# Minibinder edits against a Clostridium alpha/beta hydrolase fold protein

The target is an alpha/beta hydrolase fold domain-containing protein from an uncultured Clostridium sp., possibly just one domain of it.

Target sequence: MPKEKGRNNIIFQIHGGGYIVALCDPYRDTAVKYSQMVGGAEVFSVDYRVAPTNRYPAALEDAVTVYKWILEQGYDSNNIIITGDSAGGNLALATTLYLKDHNIPLPKAVIVFHLGVMQQMIFHQ

The site is an exposed strand with neighboring helices and loops, where a 66-residue minibinder pairs its own first strand.

Starting binder: NNDAWIFYQTDDGRFFVYRLATDRWQELSDIRGPVVFIFLTNDDDYAVVIDEKGEIRIYDLRDLLQ

Predicted structure:
């Protein structure tokens, strides 16, 4: 229900390469049930430009562009959840820092799976 | 919105919550294995964490980082 903005969390998915199946499979039914119990959740994914034909900051630019587009559709940033796994998790964190540095409204939450220890140190300074 | 919740699981399986504007963090040590799904509820400020065994844990965000 993309036209019911402001009432439900939406998910902005930044995946590292092929976790769409893991998101969809036995836990898809559980996610749908939870989404419906709290009013549903829409998922937006970014197919960002990758190496070797593209390099930093191309992926960041793509992620920020999609996030801004979500805001332009009228979604409240307090209802946006960014998710990412491995390389997509690093990108989700970099995107969030970019938003903060440019005073763009921040998402309600960022969820990262398989974060390397070095990236954890950045957040625990 | 000028702040964000950040939830992350490191590749060694430890799970953390972090609050961006206050730079505070806390390990959620009752999480016992790989997390496969995290969901935030609307309006109630709860986080629902589901691990690979299907165990469901619910955290009140107002209680975290105390």
């Amino acid at each position: 229900m993309p036209k019911e903005k402001g009432r439900n969390n939406i998910i902005f998915q930044i995946h590292g390469g092929g976790y769409i199946v893991a998101l969809c499979d036995p836990y898809r039914d559980t996610a749908v049930k939870y989404s419906q119990m709290v009013g549903g959740a829409e998922v937006f994914s970014v197919d960002y430009r990758v190496a070797p034909t593209n390099r930093y900051p191309a992926a960041l630019e793509d992620a920020v562009t999609v996030y801004k587009w979500i805001l332009e559709q009228g979604y409240d940033s307090n209802n946006i959840i960014i998710t990412g796994d491995s390389a997509g998790g690093n990108l989700a964190l970099a995107t969030t820092l970019y938003l903060k540095d440019h005073n763009i409204p921040l998402p309600k939450a960022v969820i990262v799976f398989h974060l390397g220890v070095m990236q954890q140190m950045i957040f625990h300074q | 919105n000028n702040d964000a919740w950040i939830f992350y699981q490191t590749d060694d399986g430890r799970f953390f919550v972090y609050r961006l504007a206050t730079d505070r963090w806390q390990e959620l040590s009752d999480i016992r294995g790989p997390v496969v799904f995290i969901f935030l509820t609307n309006d109630d400020d709860y986080a629902v964490v589901i691990d690979e065994k299907g165990e469901i844990r619910i955290y009140d965000l107002r209680d975290l980082l105390q």

All structures and binding effects here are computed rather than measured, and may be mistaken. Each variant is built on and compared with the reference, the best design so far, initially the starting binder. Residues belong to the binder unless marked as the target's.

## F37L and E52D

F37, in strand 4, grazes target F113, while loop residue E52 has no steady contact. The variant is predicted to bind about as well, so the reference stays. L37 settles against target Y34 and M37, a hydrophobic fit that brings no evident gain here.

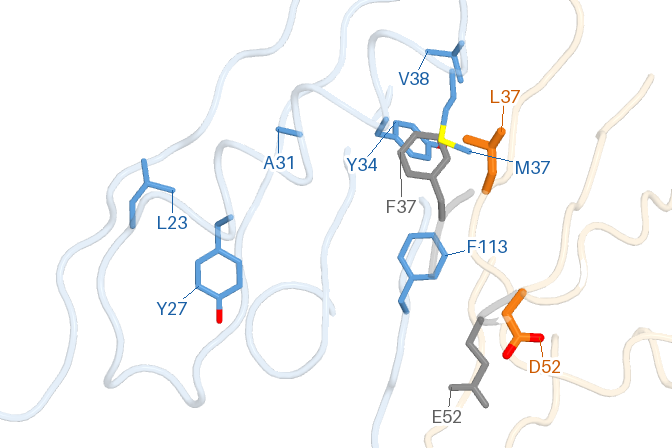
F37L and E52D with target Y34, M37 and F113, showing old side chains in gray, new ones in orange and target residues in blue. In every panel, a dashed line is a polar contact in that particular model; the text counts only contacts that most of the models share.

## D3F and T41L

Both sit in loops, D3 brushing target L106 and P107, and T41 target N9 and K108. Predicted binding is far worse. Neither hydrophobic replacement finds a firm partner, and N1 loses its hydrogen bond to target N78, suggesting a disturbed N-terminus.

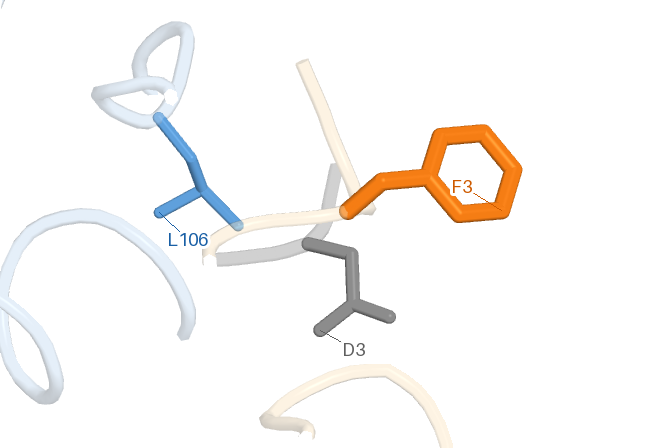
D3F beside target L106.

## F7L and N42E

F7, in strand 1, pairs through its backbone with target V110 and V112. Loop residue N42 hydrogen-bonds to target N8, N9 and V38. Predicted binding is essentially unchanged, and neither edit is kept. L7 preserves the pairing, while E42 gives up the hydrogen bonds, which therefore look dispensable.

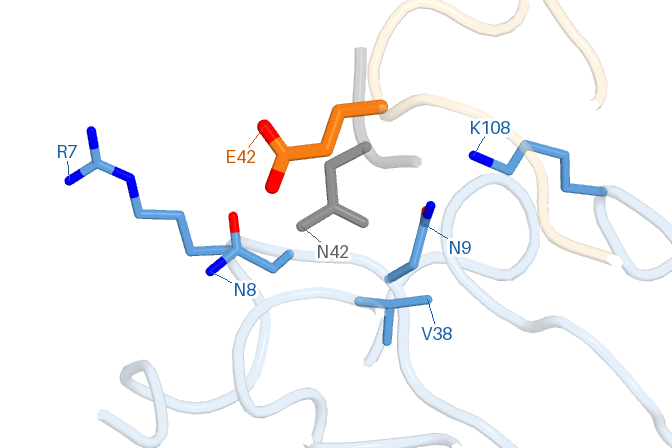
N42E near target N8, N9, V38 and K108.

## N1W and F16L

N1 hydrogen-bonds to target N78 and the backbone of target L106 and P107. F16, in strand 2, rests against target Q120 and H124. This variant is predicted to bind worse. Both positions disengage, the pose shifts, and Y8 loses its bond to target H124. Either edit could be responsible.

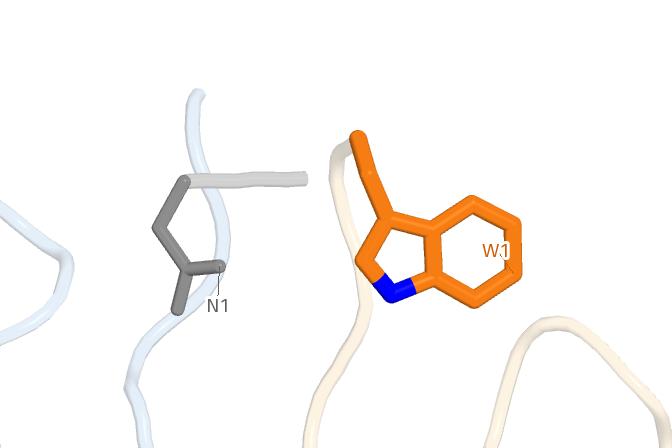
N1W, with no target residue close enough to draw.

## L20Q and D43E

These loop residues lie near target lysines, L20 against K100 and D43 just reaching K108. The pair is predicted to bind worse. Q20 keeps its contact and adds target L106, but E43 touches nothing steadily and N1 loses its bond to target N78. The cause is unclear.

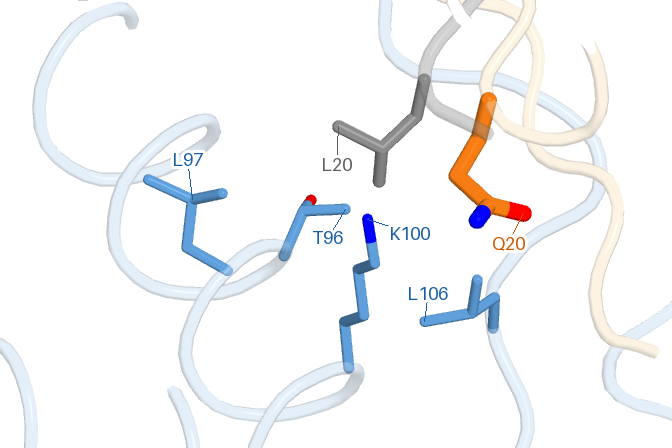
L20Q among target T96, L97, K100 and L106.

## N2I, W5L, I6A and D51E

N2 skims target L106, and D51 has no steady contact. In strand 1, W5 pairs with target K108 and V110, and I6 nestles among target L93, V110 and F123. Binding is predicted to be far worse, with no reliable placement of the binder. Alanine may leave that hydrophobic patch underfilled, though no edit is isolated.

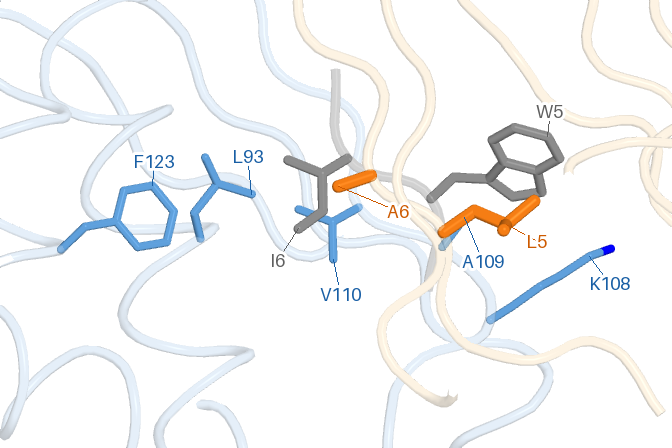
W5L and I6A with target L93, A109, V110 and F123.

## F37H and I38T

In strand 4, F37 grazes target F113, and I38 lies against target I111 and F113. The variant is predicted to bind much like the reference, which stands. H37 reaches target K33, perhaps offsetting the smaller, polar T38, which retains only target I111.

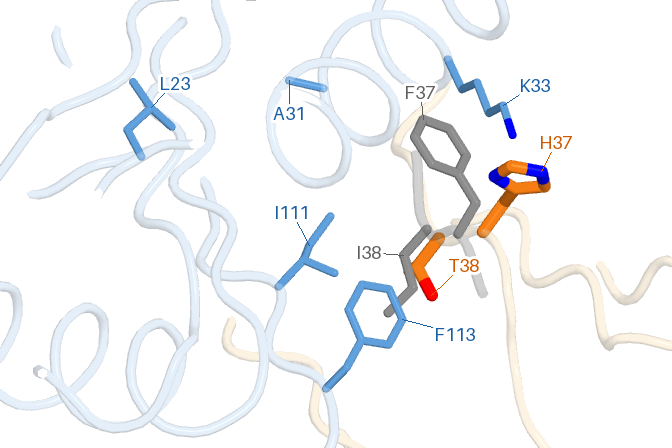
F37H and I38T near target K33, I111 and F113.

## D3E, Y8E, N42D and I50V

Y8, in strand 1, touches target V112, L115 and Q120 and hydrogen-bonds to target H124. D3 brushes target L106 and P107, N42 bonds to target N8, N9 and V38, and I50 has no steady partner. The set is predicted to bind worse. E8 loses target Q120 and H124, and D42 disengages. Trading an aromatic ring for a charge beside hydrophobic residues is a plausible cause.

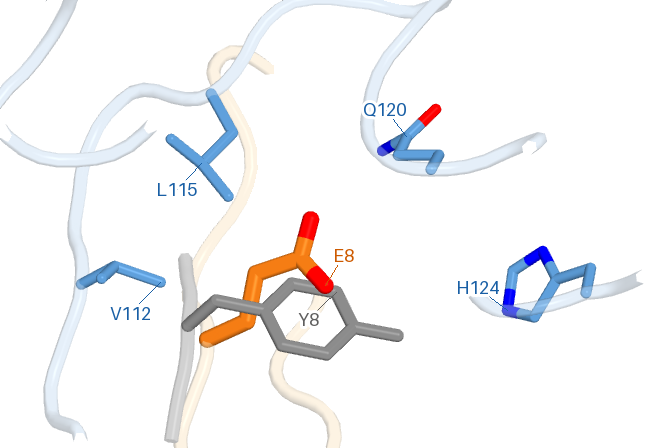
Y8E with target V112, L115, Q120 and H124.

## N2I, F7W, R19Q and D51G

F7 pairs with the target strand, N2 and R19 lightly touch target L106 and K108 respectively, and D51 lacks steady contacts. The variant is predicted to bind far worse. W7 keeps the pairing and adds target I111, but W5 and L40 both lose target A109. Tryptophan's bulk may crowd the interface, or glycine may loosen strand 5.

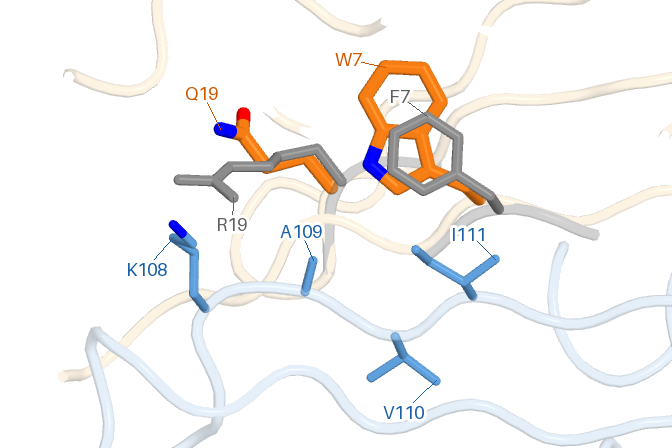
F7W and R19Q along target K108, A109, V110 and I111.

## N1L and L20D

N1 hydrogen-bonds to target N78, L106 and P107, and L20 leans on target K100. Predicted binding turns out far worse. D20 forms a salt bridge with that lysine, but L1 has no steady contact. Leucine cannot replace an amide's hydrogen bonds, and the new charge pair apparently does not compensate.

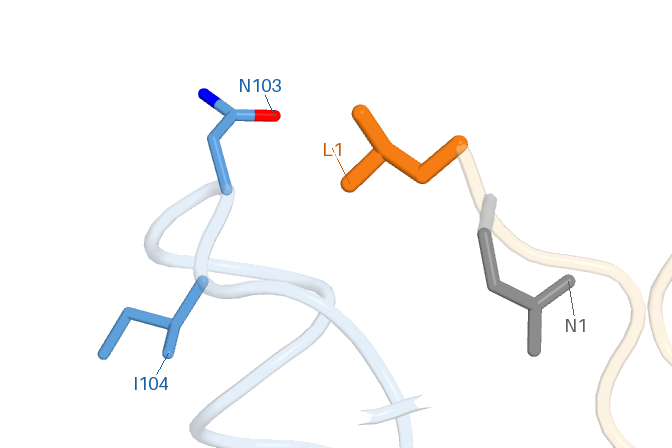
N1L near target N103 and I104.

## N1E, N2S, I6A and L20I

N1 and N2 lie by target L106, I6 among target L93, V110 and F123, and L20 against target K100. Together the edits are predicted to bind far worse, and the binding mode is uncertain. Both variants carrying I6A behave this way, which suggests, without proving, that the larger side chain matters.

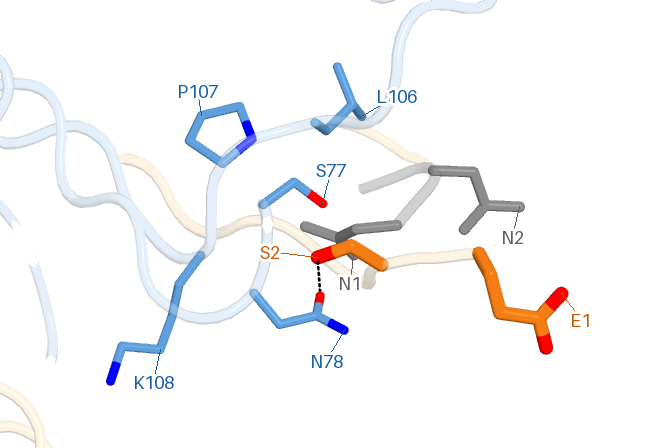
N1E and N2S near target N78, L106 and P107.

## N1Q and F7N

N1 bonds to target N78, L106 and P107, and F7 pairs with target V110 and V112. This variant is predicted to bind far worse, without a trustworthy pose. Asparagine favors strands less than phenylalanine or leucine does and may weaken the pairing, though the longer Q1 could also contribute.

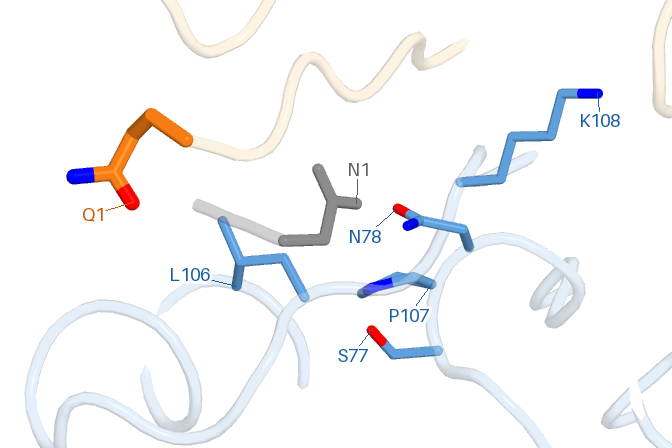
N1Q near target N78, L106 and P107.

## W25Y and E52K

W25, in strand 3, rests on target H124, and E52 has no steady partner. The prediction is about level, leaving the reference in place. Y25 keeps the histidine contact, so a smaller aromatic ring seems sufficient, and K52 stays unengaged.

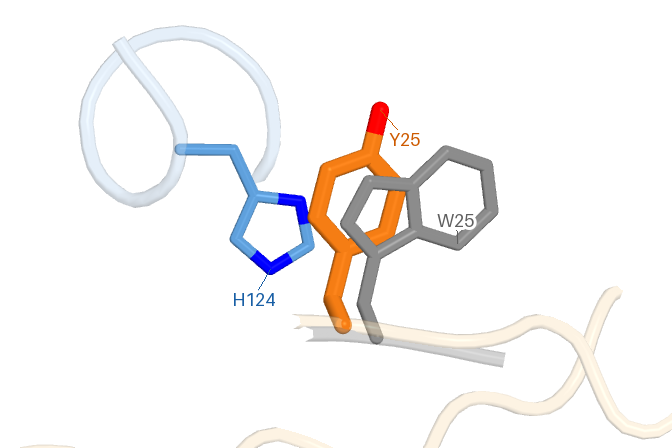
W25Y beside target H124.

## A4G, V36I, I38L and N42G

A4 skims target L106 to K108, V36 grazes target F113, I38 meets target I111 and F113, and N42 bonds to target N8, N9 and V38. The combination is predicted to bind far worse and cannot be placed reliably. Two glycines may make the loops too flexible, but no contacts are available to support this.

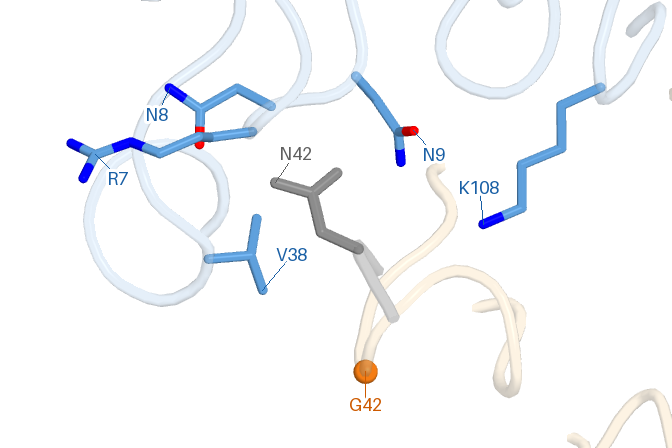
N42G near target N8, N9, V38 and K108.

## Q9N and F37L

Q9, in strand 1, makes backbone bonds to target V112, H114 and L115, while F37 grazes target F113. The variant is predicted to bind better and becomes the reference. The binder's N9 keeps those bonds, L37 meets target Y34 and M37, and D44 gains a salt bridge to target K108. F37L made no difference alongside E52D, which points to Q9N or the combination, although the contacts do not show why.

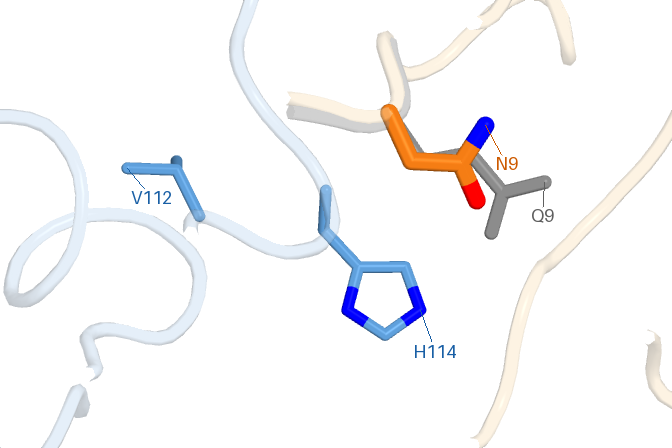
Q9N beside target V112 and H114.

## P34E and N42E

Neither loop residue has a steady target contact in the current reference. The pair is predicted to bind better, and both edits carry forward. E34 hydrogen-bonds to target H114, which D11 now also touches, while E42 remains free. Glutamate can accept a bond from histidine where proline's side chain cannot, making P34E the likelier contributor.

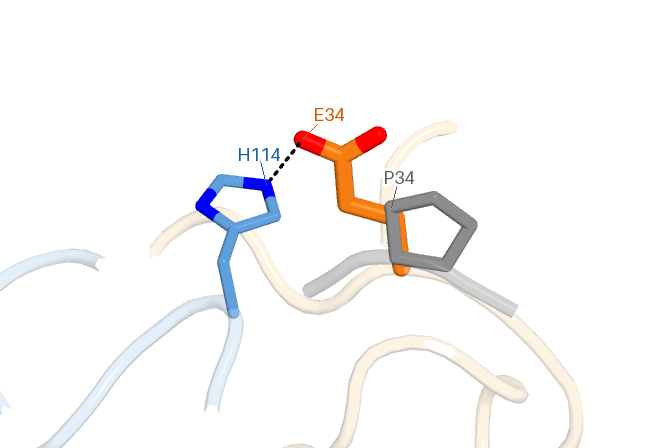
P34E beside target H114.

## N2M, A4N, A21N and V36I

N2 and A4 skim the target loop around L106, V36 grazes target F113, and A21 has no steady contact. This variant is predicted to bind better and takes over as the reference. M2 lies against target N78, and N4 touches target L106 and bonds to the target's P107 backbone, as N1 relinquishes contacts there. N21 and I36 add no firm contacts, but D23 gains a salt bridge to target K100. A rearranged N-terminal grip may help, though no edit is isolated.

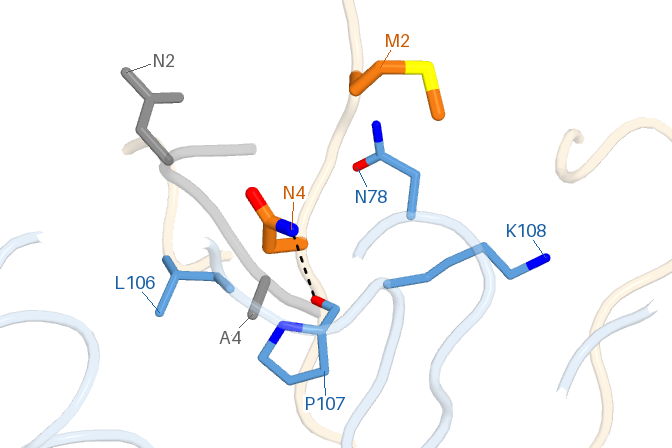
N2M and A4N with target N78, L106, P107 and K108.

## What the predictions favor

The best design carries N2M, A4N, Q9N, A21N, P34E, V36I, F37L and N42E. It is predicted to bind far better than the start, with a confidently modelled interface.

Final binder: NMDNWIFYNTDDGRFFVYRLNTDRWQELSDIRGEVILIFLTEDDDYAVVIDEKGEIRIYDLRDLLQ

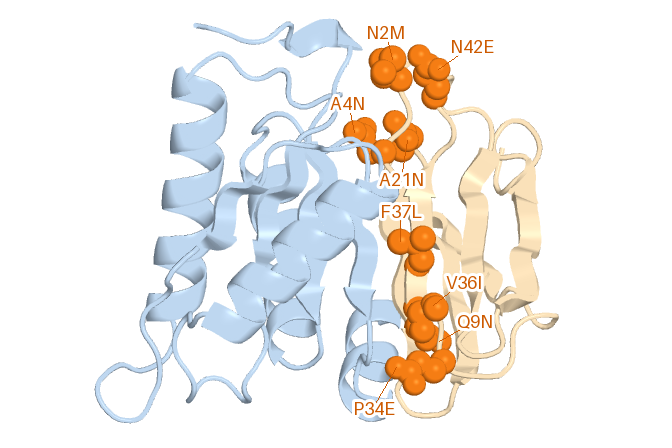
The final complex, with the target pale blue, the binder pale orange and side chains that differ from the start as orange spheres.

The predictions favor backbone pairing of binder residues 5 to 11 along target K108 to L115, with phenylalanine or leucine at 7 and asparagine at 9. Hydrophobic I6 covers target L93, V110 and F123. Aromatics at 8, 16, 18 and 25 meet the target helix bearing Q120, F123 and H124, while L37 and I38 cover target Y34, M37, I111 and F113.

Around this core, the best design places acidic E34, D23 and D44 against target H114, K100 and K108, respectively. Its M2 and N4 hold the target loops at N78 and P107. Positions 42 and 52 appear to contribute little directly.

Changes to avoid, all seen only alongside other edits, include shrinking I6, removing the rings at 8 or 16, putting tryptophan or asparagine at 7, replacing N1 or L20, and introducing glycines.